# Substitutions in a nanobody designed against Cmr5

The target is Cmr5 from Clostridium, a protein associated with the CRISPR type III-B/RAMP module. The site is a mostly helical surface with adjoining loops, where charged and polar side chains surround exposed nonpolar ones.

Target sequence: MDNKSRIIDLNRKRAITSYINLKRFLKDCNINDNNKKRMRSCCRKLPLLIKNNGLLNTLNFIKEKDNGKNEFSYLYSWIEDWLNRIEDDHGGDIIKKLVTLDNSGYYIYTKEAIQISIWYKRHAESMIAEAM

Starting nanobody (VHH): QVQLVESGGGLVQPGGSLRLSCAASGSIYGFQETGWYRQAPGEQRESVASMIGRTITQYADSVKGRFTISRDNAKNTVALQMNSLKPEDTAVYYCHALDIDDSGVVHYWGQGTQVTVSS

Predicted complex (target, then binder):
Amino acid sequence: MDNKSRIIDLNRKRAITSYINLKRFLKDCNINDNNKKRMRSCCRKLPLLIKNNGLLNTLNFIKEKDNGKNEFSYLYSWIEDWLNRIEDDHGGDIIKKLVTLDNSGYYIYTKEAIQISIWYKRHAESMIAEAM
Amino acid sequence: QVQLVESGGGLVQPGGSLRLSCAASGSIYGFQETGWYRQAPGEQRESVASMIGRTITQYADSVKGRFTISRDNAKNTVALQMNSLKPEDTAVYYCHALDIDDSGVVHYWGQGTQVTVSS
């Protein structure tokens, strides 16, 4: 019973964290309109991408496109930093962490990634214009 | 509660370099953001450089290519290397950190260090 109330508090943290992260991305002077359009598209697809292809595959896909200063750099960093909070493994390499987990651990991380990705989808749809 | 203390400010000629350091009294390793703001006389405080999470850095357009932010998690320090300094960089520089806890967004600020760039 008490764990359910802490989950509700966690969902508020997901919403706040993802909002601030998207706001920072949109204010970055190195981020152009094409970067914003791709971020919106990626965020809209992210929950289903994780659900259908798995967390590890999704992270590898994002990391392959990450050049250190684009929308994929932001997205990978956001998911990695958020998931590292599960065991207070700040600064950890999330891919290395995931490959060492048993099935139950991997499932916990995957569920959490899906939960915060739903907030990224919501915020991206509201904060980033659909226009060309 | 975390306290932030800046050091490394001073007077420098145009084209010179300075390195600012920010020491944290506790771990800032898991914080959402750490970085540097500055405030020139008569102006509002503005973001200069940020580390967002572990790997993302963000710079104000006016300092891009000249300033570099870095973090030493073992020492709980954040540094700002400032090269090719211009008179326009004259300001009080503040260390900043942002955390998200059960109360929401929490901001931490240092007391500031003066940087003066003059001929």

All structures and effects on binding described here are predicted by computation, and none has been measured. Residues are numbered sequentially along each chain, not by an antibody scheme.

In the starting model, the nanobody's CDR1 loop reaches from target Thr17 and Arg24 across to Arg85 and His90. CDR2 lies along the target helix carrying Tyr74, Ser77 and Glu80, while CDR3 meets target Lys13, Ile16 and Thr17. Each step alters the incumbent, meaning the best design so far, and is judged against it.

## Step 1: p.Ile100Asp

With p.Ile100Asp in CDR3, predicted affinity falls sharply. The isoleucine rests against target Ile16 and Thr17, whereas the variant cannot be placed reliably on the target. Aspartate probably brings a charge that is costly to strip of water into a largely nonpolar contact. The starting design remains the incumbent.

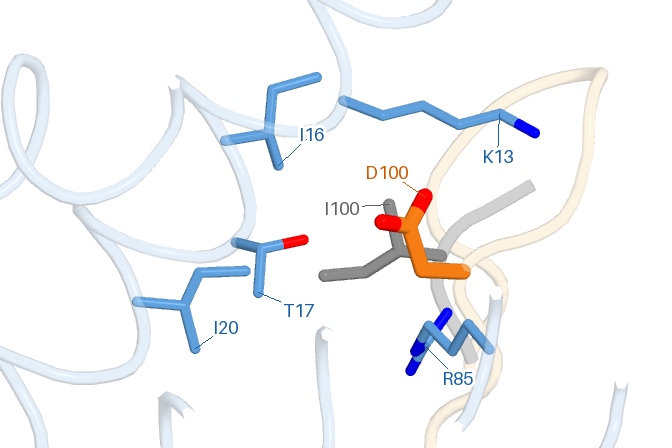
The p.Ile100Asp variant is laid onto the earlier pose, with the old side chain gray, the new one orange and target residues, including Ile16, Thr17 and Ile20, blue. These views use one predicted model apiece and draw its polar contacts as dashes; the text counts only contacts that most of the models share.

## Step 2: p.Tyr29Ser, p.Arg54Asn and p.Asp101Asn

Combining p.Tyr29Ser in CDR1, p.Arg54Asn in CDR2 and p.Asp101Asn in CDR3 produces a large predicted loss, and the set is dropped. In the incumbent, Tyr29 lies against target His90 and Gly91, Arg54 forms a salt bridge with target Glu80, and Asp101 only grazes target Lys13. The variant has no dependable docked model. Losing the ring or the positive charge could be responsible, but the effects cannot be separated.

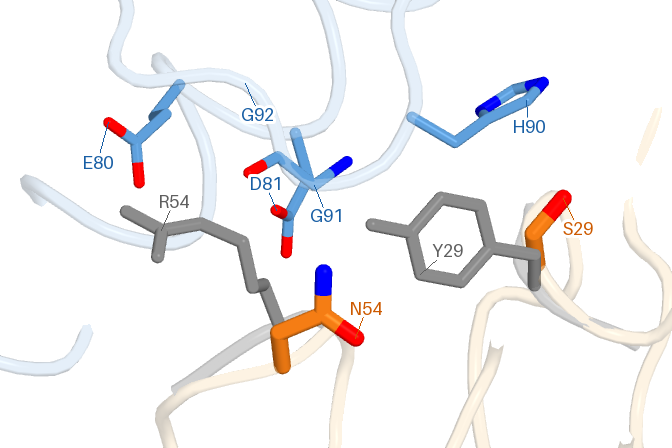
Substitutions p.Arg54Asn and p.Tyr29Ser are overlaid on the earlier pose near target Glu80, Asp81, His90 and Gly91.

## Step 3: p.Ile56Tyr

The CDR2 substitution p.Ile56Tyr is predicted to weaken binding greatly. Isoleucine sits against target Ser73, Tyr74 and Ser77, and with tyrosine no convincing arrangement emerges. This patch may suit a compact nonpolar side chain better than a long ring with a polar tip, so the incumbent's residue stays.

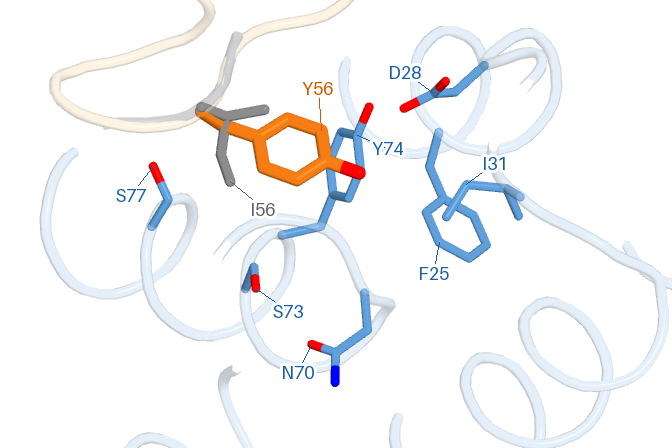
The p.Ile56Tyr variant is superimposed on the earlier pose among target residues including Phe25, Ser73, Tyr74 and Ser77.

## Step 4: p.Ile56Ser

Predicted affinity falls steeply with p.Ile56Ser, which is discarded. The complex becomes uncertain, plausibly because serine is too small and polar to replace the packing against target Ser73, Tyr74 and Ser77. Taken with the tyrosine result, this suggests that both shape and hydrophobicity matter here.

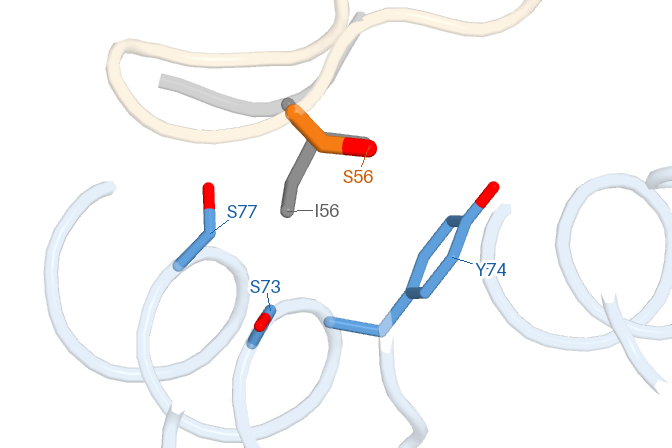
Target Ser73, Tyr74 and Ser77 are shown with p.Ile56Ser laid onto the earlier pose.

## Step 5: p.Glu33Ile

In CDR1, p.Glu33Ile brings a large predicted loss. Glutamate forms a salt bridge with target Arg24, which isoleucine cannot do, and the variant finds no reliable placement. With the loops as they stand, the nanobody appears to depend on that charge pair. The incumbent is unchanged.

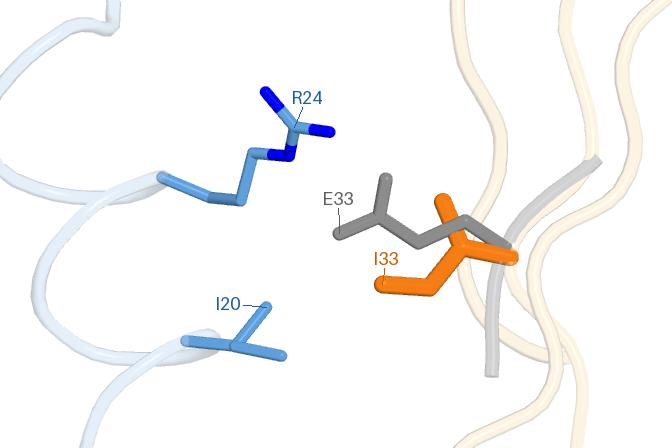
The p.Glu33Ile variant is placed on the earlier pose beside target Ile20 and Arg24.

## Step 6: p.Gly30Arg, p.Ile52Gln and p.Asp102Gly

When p.Gly30Arg in CDR1, p.Ile52Gln in CDR2 and p.Asp102Gly in CDR3 arrive together, predicted affinity rises, and the variant becomes the incumbent. Binder Arg30 keeps the backbone hydrogen bond that glycine makes to target Arg85 and adds a salt bridge with target Asp88. Binder Gln52 lies against target Arg24, as the isoleucine does.

At binder position 102, a salt bridge with target Lys13 gives way to a backbone hydrogen bond to target Arg12. Binder Arg54 also loses its backbone hydrogen bond to target Asp81. The new charge pair or a more flexible CDR3 may outweigh these losses, but no single substitution can take the credit.

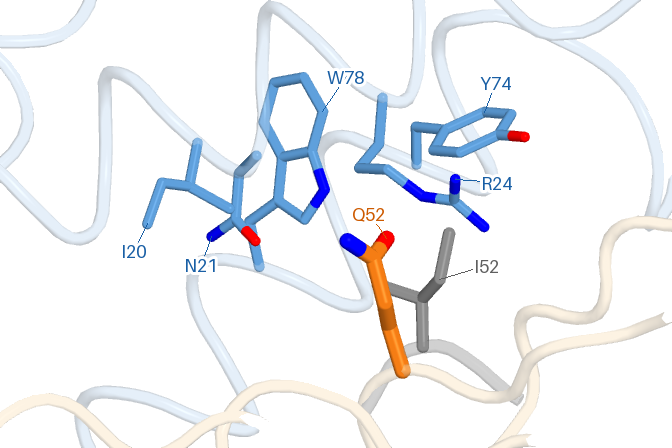
Substitution p.Ile52Gln is shown with target Ile20, Asn21, Arg24, Tyr74 and Trp78.

## Step 7: p.Glu33Ile

Applied to the new incumbent, p.Glu33Ile is predicted to strengthen binding and is carried forward. Isoleucine gives up the salt bridge with target Arg24 but still packs against that residue, whose side chain offers a hydrocarbon stretch as well as a charge. Nearby, the backbone of binder Phe31 gains a hydrogen bond to target Arg85, and binder Gln52 gains one to target Asn21.

The same substitution is a large predicted loss in step 5, so its effect depends on the changes made in step 6. Perhaps the polar Gln52 lets this region settle differently, although that is not tested on its own.

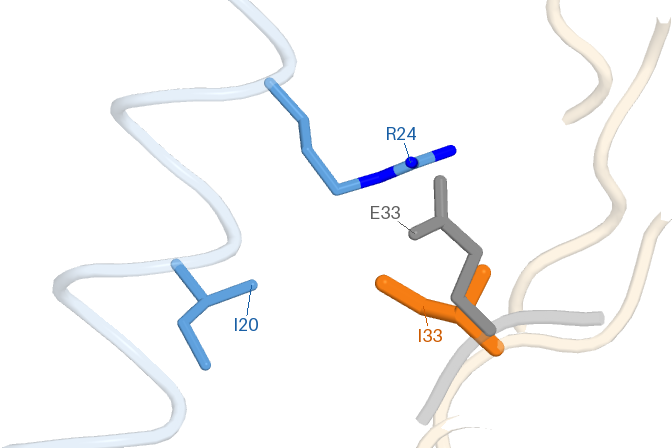
Substitution p.Glu33Ile appears beside target Ile20 and Arg24.

## Step 8: p.Tyr59Pro

The modelled interface deteriorates severely with p.Tyr59Pro in CDR2, and the incumbent stands. The tyrosine has no consistent contact with the target, so contacts do not explain why the variant cannot be docked with confidence. Its ring may support the nanobody's own structure, and proline additionally restricts the backbone and removes an amide hydrogen.

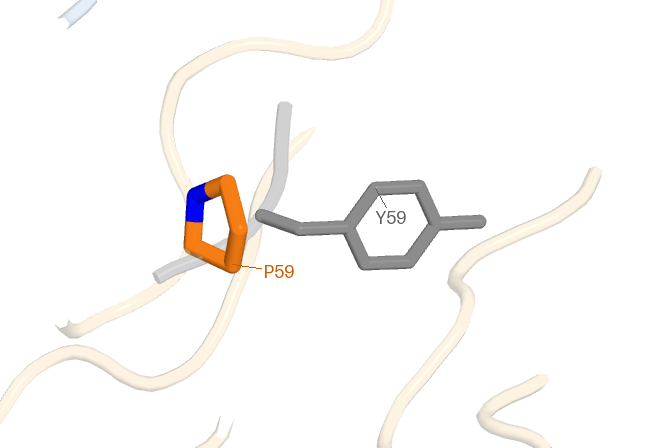
Substitution p.Tyr59Pro is shown with no target residue near enough to draw.

## Step 9: p.Ile33Pro

Introducing p.Ile33Pro in CDR1 causes a large predicted loss, so isoleucine stays. Proline still touches target Arg24, but binder Phe31 loses its backbone hydrogen bond to target Arg85, and binder Ile56 no longer rests on target Ser77. A constrained backbone may be shifting the loops even though the local contact survives.

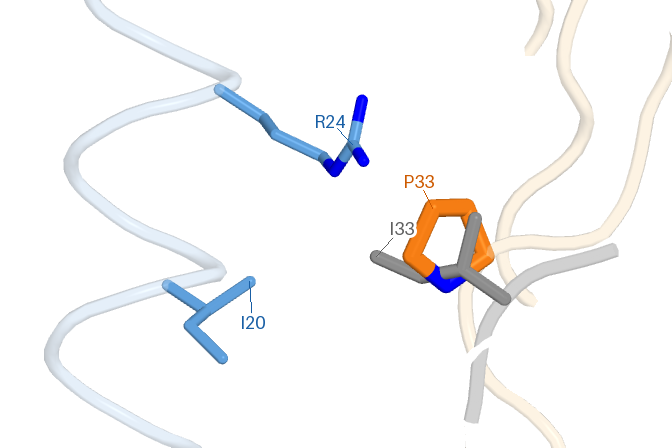
Target Ile20 and Arg24 are drawn next to p.Ile33Pro.

## Step 10: p.Tyr59His

With p.Tyr59His in CDR2, predicted affinity is essentially unchanged, and the incumbent keeps its tyrosine. Histidine just brushes target Cys29, where tyrosine makes no lasting contact. Another flat aromatic ring can apparently fill the same role within the nanobody while adding little at the interface.

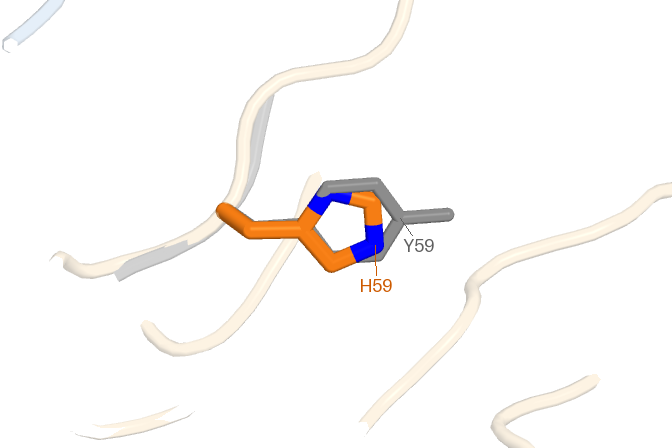
Substitution p.Tyr59His appears without any target residue in drawing range.

## Step 11: p.Gln32Leu

The CDR1 substitution p.Gln32Leu yields a predicted gain and joins the incumbent. Just before the change, the glutamine lies against target Arg85, whereas leucine settles against target Thr17 and Ile20. A nonpolar side chain plausibly suits the threonine methyl group and the isoleucine, extending the hydrophobic patch that binder Ile100 also covers.

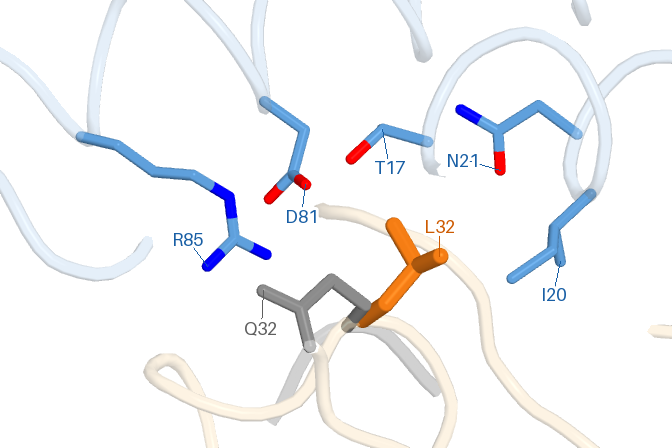
Substitution p.Gln32Leu is shown among target Thr17, Ile20, Asn21, Asp81 and Arg85.

## Step 12: p.Leu98Arg

In CDR3, p.Leu98Arg is predicted to weaken binding drastically and is not kept. The leucine makes only glancing contact with target Ile20, yet the arginine variant has no trustworthy placement. So slight a contact hardly explains the result. More likely, a long charged side chain is poorly accommodated beside the nonpolar patch, or it disturbs CDR3 itself.

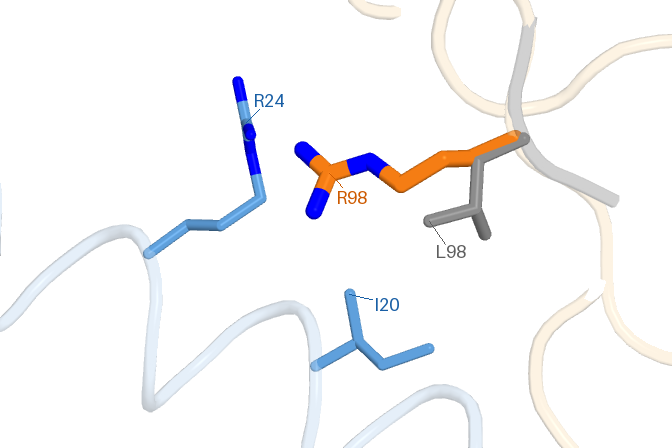
The p.Leu98Arg variant is overlaid on the earlier pose near target Ile20 and Arg24.

## Step 13: p.Tyr59Ile

After p.Tyr59Ile in CDR2, predicted affinity falls far below that of the incumbent, which is retained. The docking becomes uncertain, with no lost target contact to account for it. Since histidine is tolerated here while proline and isoleucine are not, the nanobody may need an aromatic ring at this position to support CDR2.

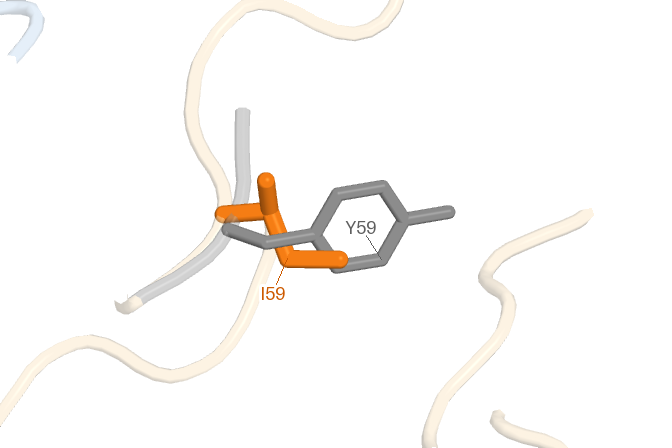
The p.Tyr59Ile variant is laid onto the earlier pose, with no target residue close enough to show.

## Step 14: p.Gly53Asn, p.Gln58Pro and p.Ile100Val

With p.Gly53Asn and p.Gln58Pro in CDR2 and p.Ile100Val in CDR3, the modelled interface deteriorates greatly, and none is kept. Binder Asn53 packs against target Asp81, which glycine only skims. Binder Pro58 gives up glutamine's packing against target Asp28 and its hydrogen bond to target Tyr74, leaving a faint touch on target Arg24. Binder Val100 meets target Lys13 and Ile16 but loses Thr17 and Ile20.

Elsewhere, binder Thr55 gains a hydrogen bond to target Ser77, while binder Phe31, Arg54 and Ile56 lose contacts with target Arg85, Asp93 and Ser77, respectively. The proline and the shortened valine side chain are both plausible causes, but neither is isolated.

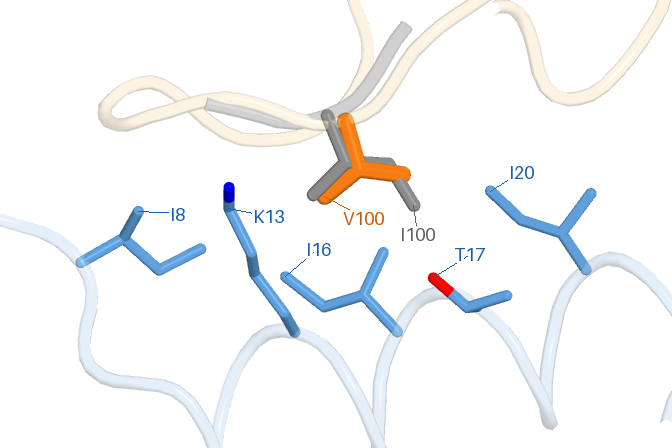
Substitution p.Ile100Val is drawn with target Ile8, Lys13, Ile16, Thr17 and Ile20.

## Step 15: p.Ile56Glu

Placing p.Ile56Glu in CDR2 results in a large predicted loss, and the incumbent holds. Glutamate preserves the packing against target Ser73, Tyr74 and Ser77, and it adds hydrogen bonds to target Ser73 and, through its backbone, Arg24. Binder Ser50, Gln52 and Gln58 also gain contacts with that arginine.

However, binder Ile33 parts from target Arg24, and binder Arg54 lets go of target Gly92 and Asp93. The cost of partly burying a carboxylate may exceed what the new bonds return. Added contacts do not necessarily mean higher predicted affinity.

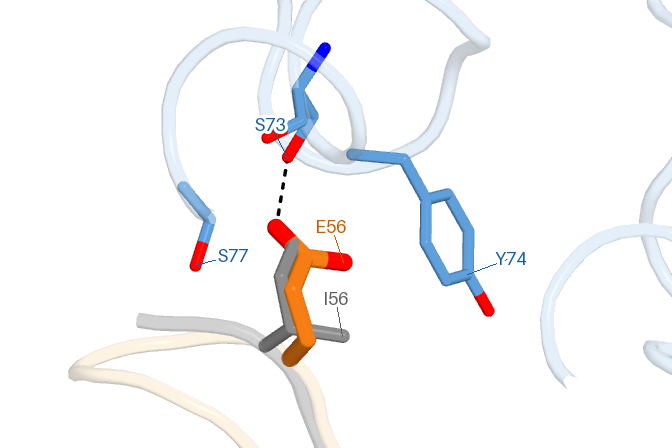
Substitution p.Ile56Glu is shown against target Ser73, Tyr74 and Ser77.

## Step 16: p.Tyr29Lys, p.Leu32Ile and p.Ile100Asn

Together, p.Tyr29Lys and p.Leu32Ile in CDR1 and p.Ile100Asn in CDR3 are predicted to weaken binding severely, and the set is discarded. No reliable complex emerges. The changes remove the ring lying on target His90 and Gly91, alter the branching against target Thr17 and Ile20, and put a polar amide by target Ile16. That last change echoes step 1, but any of them could contribute.

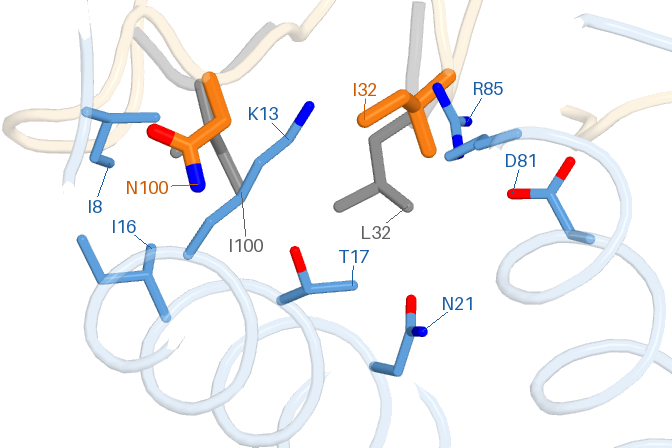
Substitutions p.Ile100Asn and p.Leu32Ile are superimposed on the earlier pose near target residues including Ile16, Thr17, Asn21 and Arg85.

## Step 17: p.Thr55Ile

With p.Thr55Ile in CDR2, predicted affinity falls sharply, so threonine stays. It only grazes target Ser77, and isoleucine makes similarly faint contact with target Asp66 and Ser77. The clearer change is next door, where binder Arg54 loses its hydrogen bond to the backbone of target Gly92 and its packing against Asp93. The bulkier, nonpolar residue may displace this part of the loop.

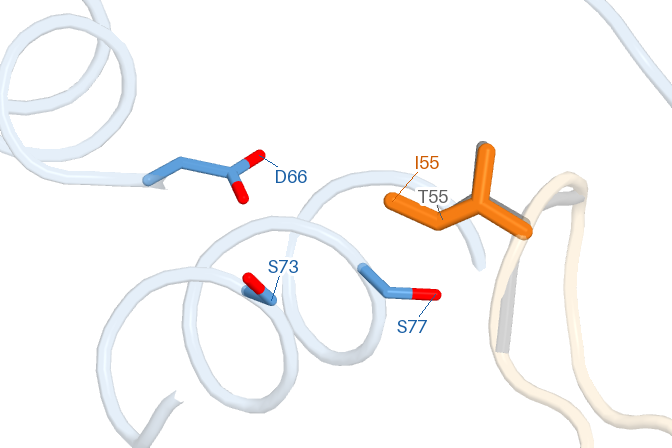
Substitution p.Thr55Ile appears with target Asp66, Ser73 and Ser77.

## The final design

The best design overall is the incumbent from step 11, carrying p.Gly30Arg, p.Gln32Leu, p.Glu33Ile, p.Ile52Gln and p.Asp102Gly. It shows a large predicted gain over the start, and its interface is modelled with confidence.

Final sequence: QVQLVESGGGLVQPGGSLRLSCAASGSIYRFLITGWYRQAPGEQRESVASMQGRTITQYADSVKGRFTISRDNAKNTVALQMNSLKPEDTAVYYCHALDIDGSGVVHYWGQGTQVTVSS

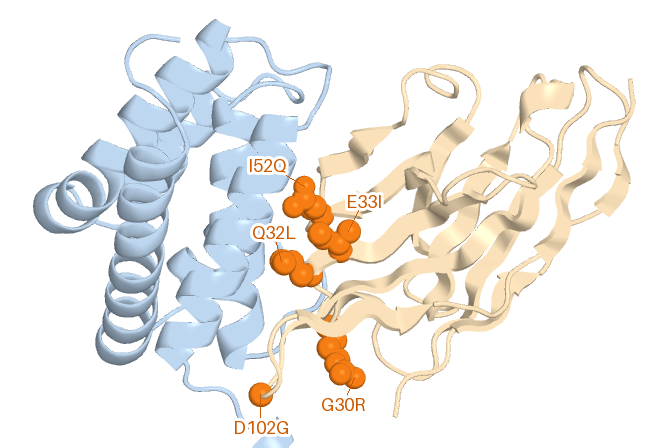
The whole final complex is shown with the target pale blue, the binder pale orange and the side chains that differ from the start as orange spheres.

## What this target wants from a binder

The predictions favor aliphatic side chains against the target helices. Binder Leu32 and Ile100 share target Thr17 and Ile20, with Ile100 also covering Ile16, and binder Ile56 fits against target Ser73, Tyr74 and Ser77. Binder Ile33 is favored against target Arg24, but only once the changes at positions 30, 52 and 102 are present as a group.

Around this packing, the favored model holds the target's His90 to Asp93 loop with the ring of binder Tyr29 and with binder Arg54, which also pairs with target Glu80. Binder Gln58 supplies a hydrogen bond to target Tyr74. The backbones of binder Arg30 and Phe31 bond to target Arg85, and that of Gly102 to the backbone of target Arg6. The salt bridge from binder Arg30 to target Asp88 does not appear in the final model, so it should not be treated as a requirement.

The predictions disfavor polar, charged or bulky aromatic replacements at binder position 56, aspartate at 100, arginine at 98, isoleucine at 55 and proline at 33. They also favor keeping an aromatic ring at 59, even though it lies away from the target.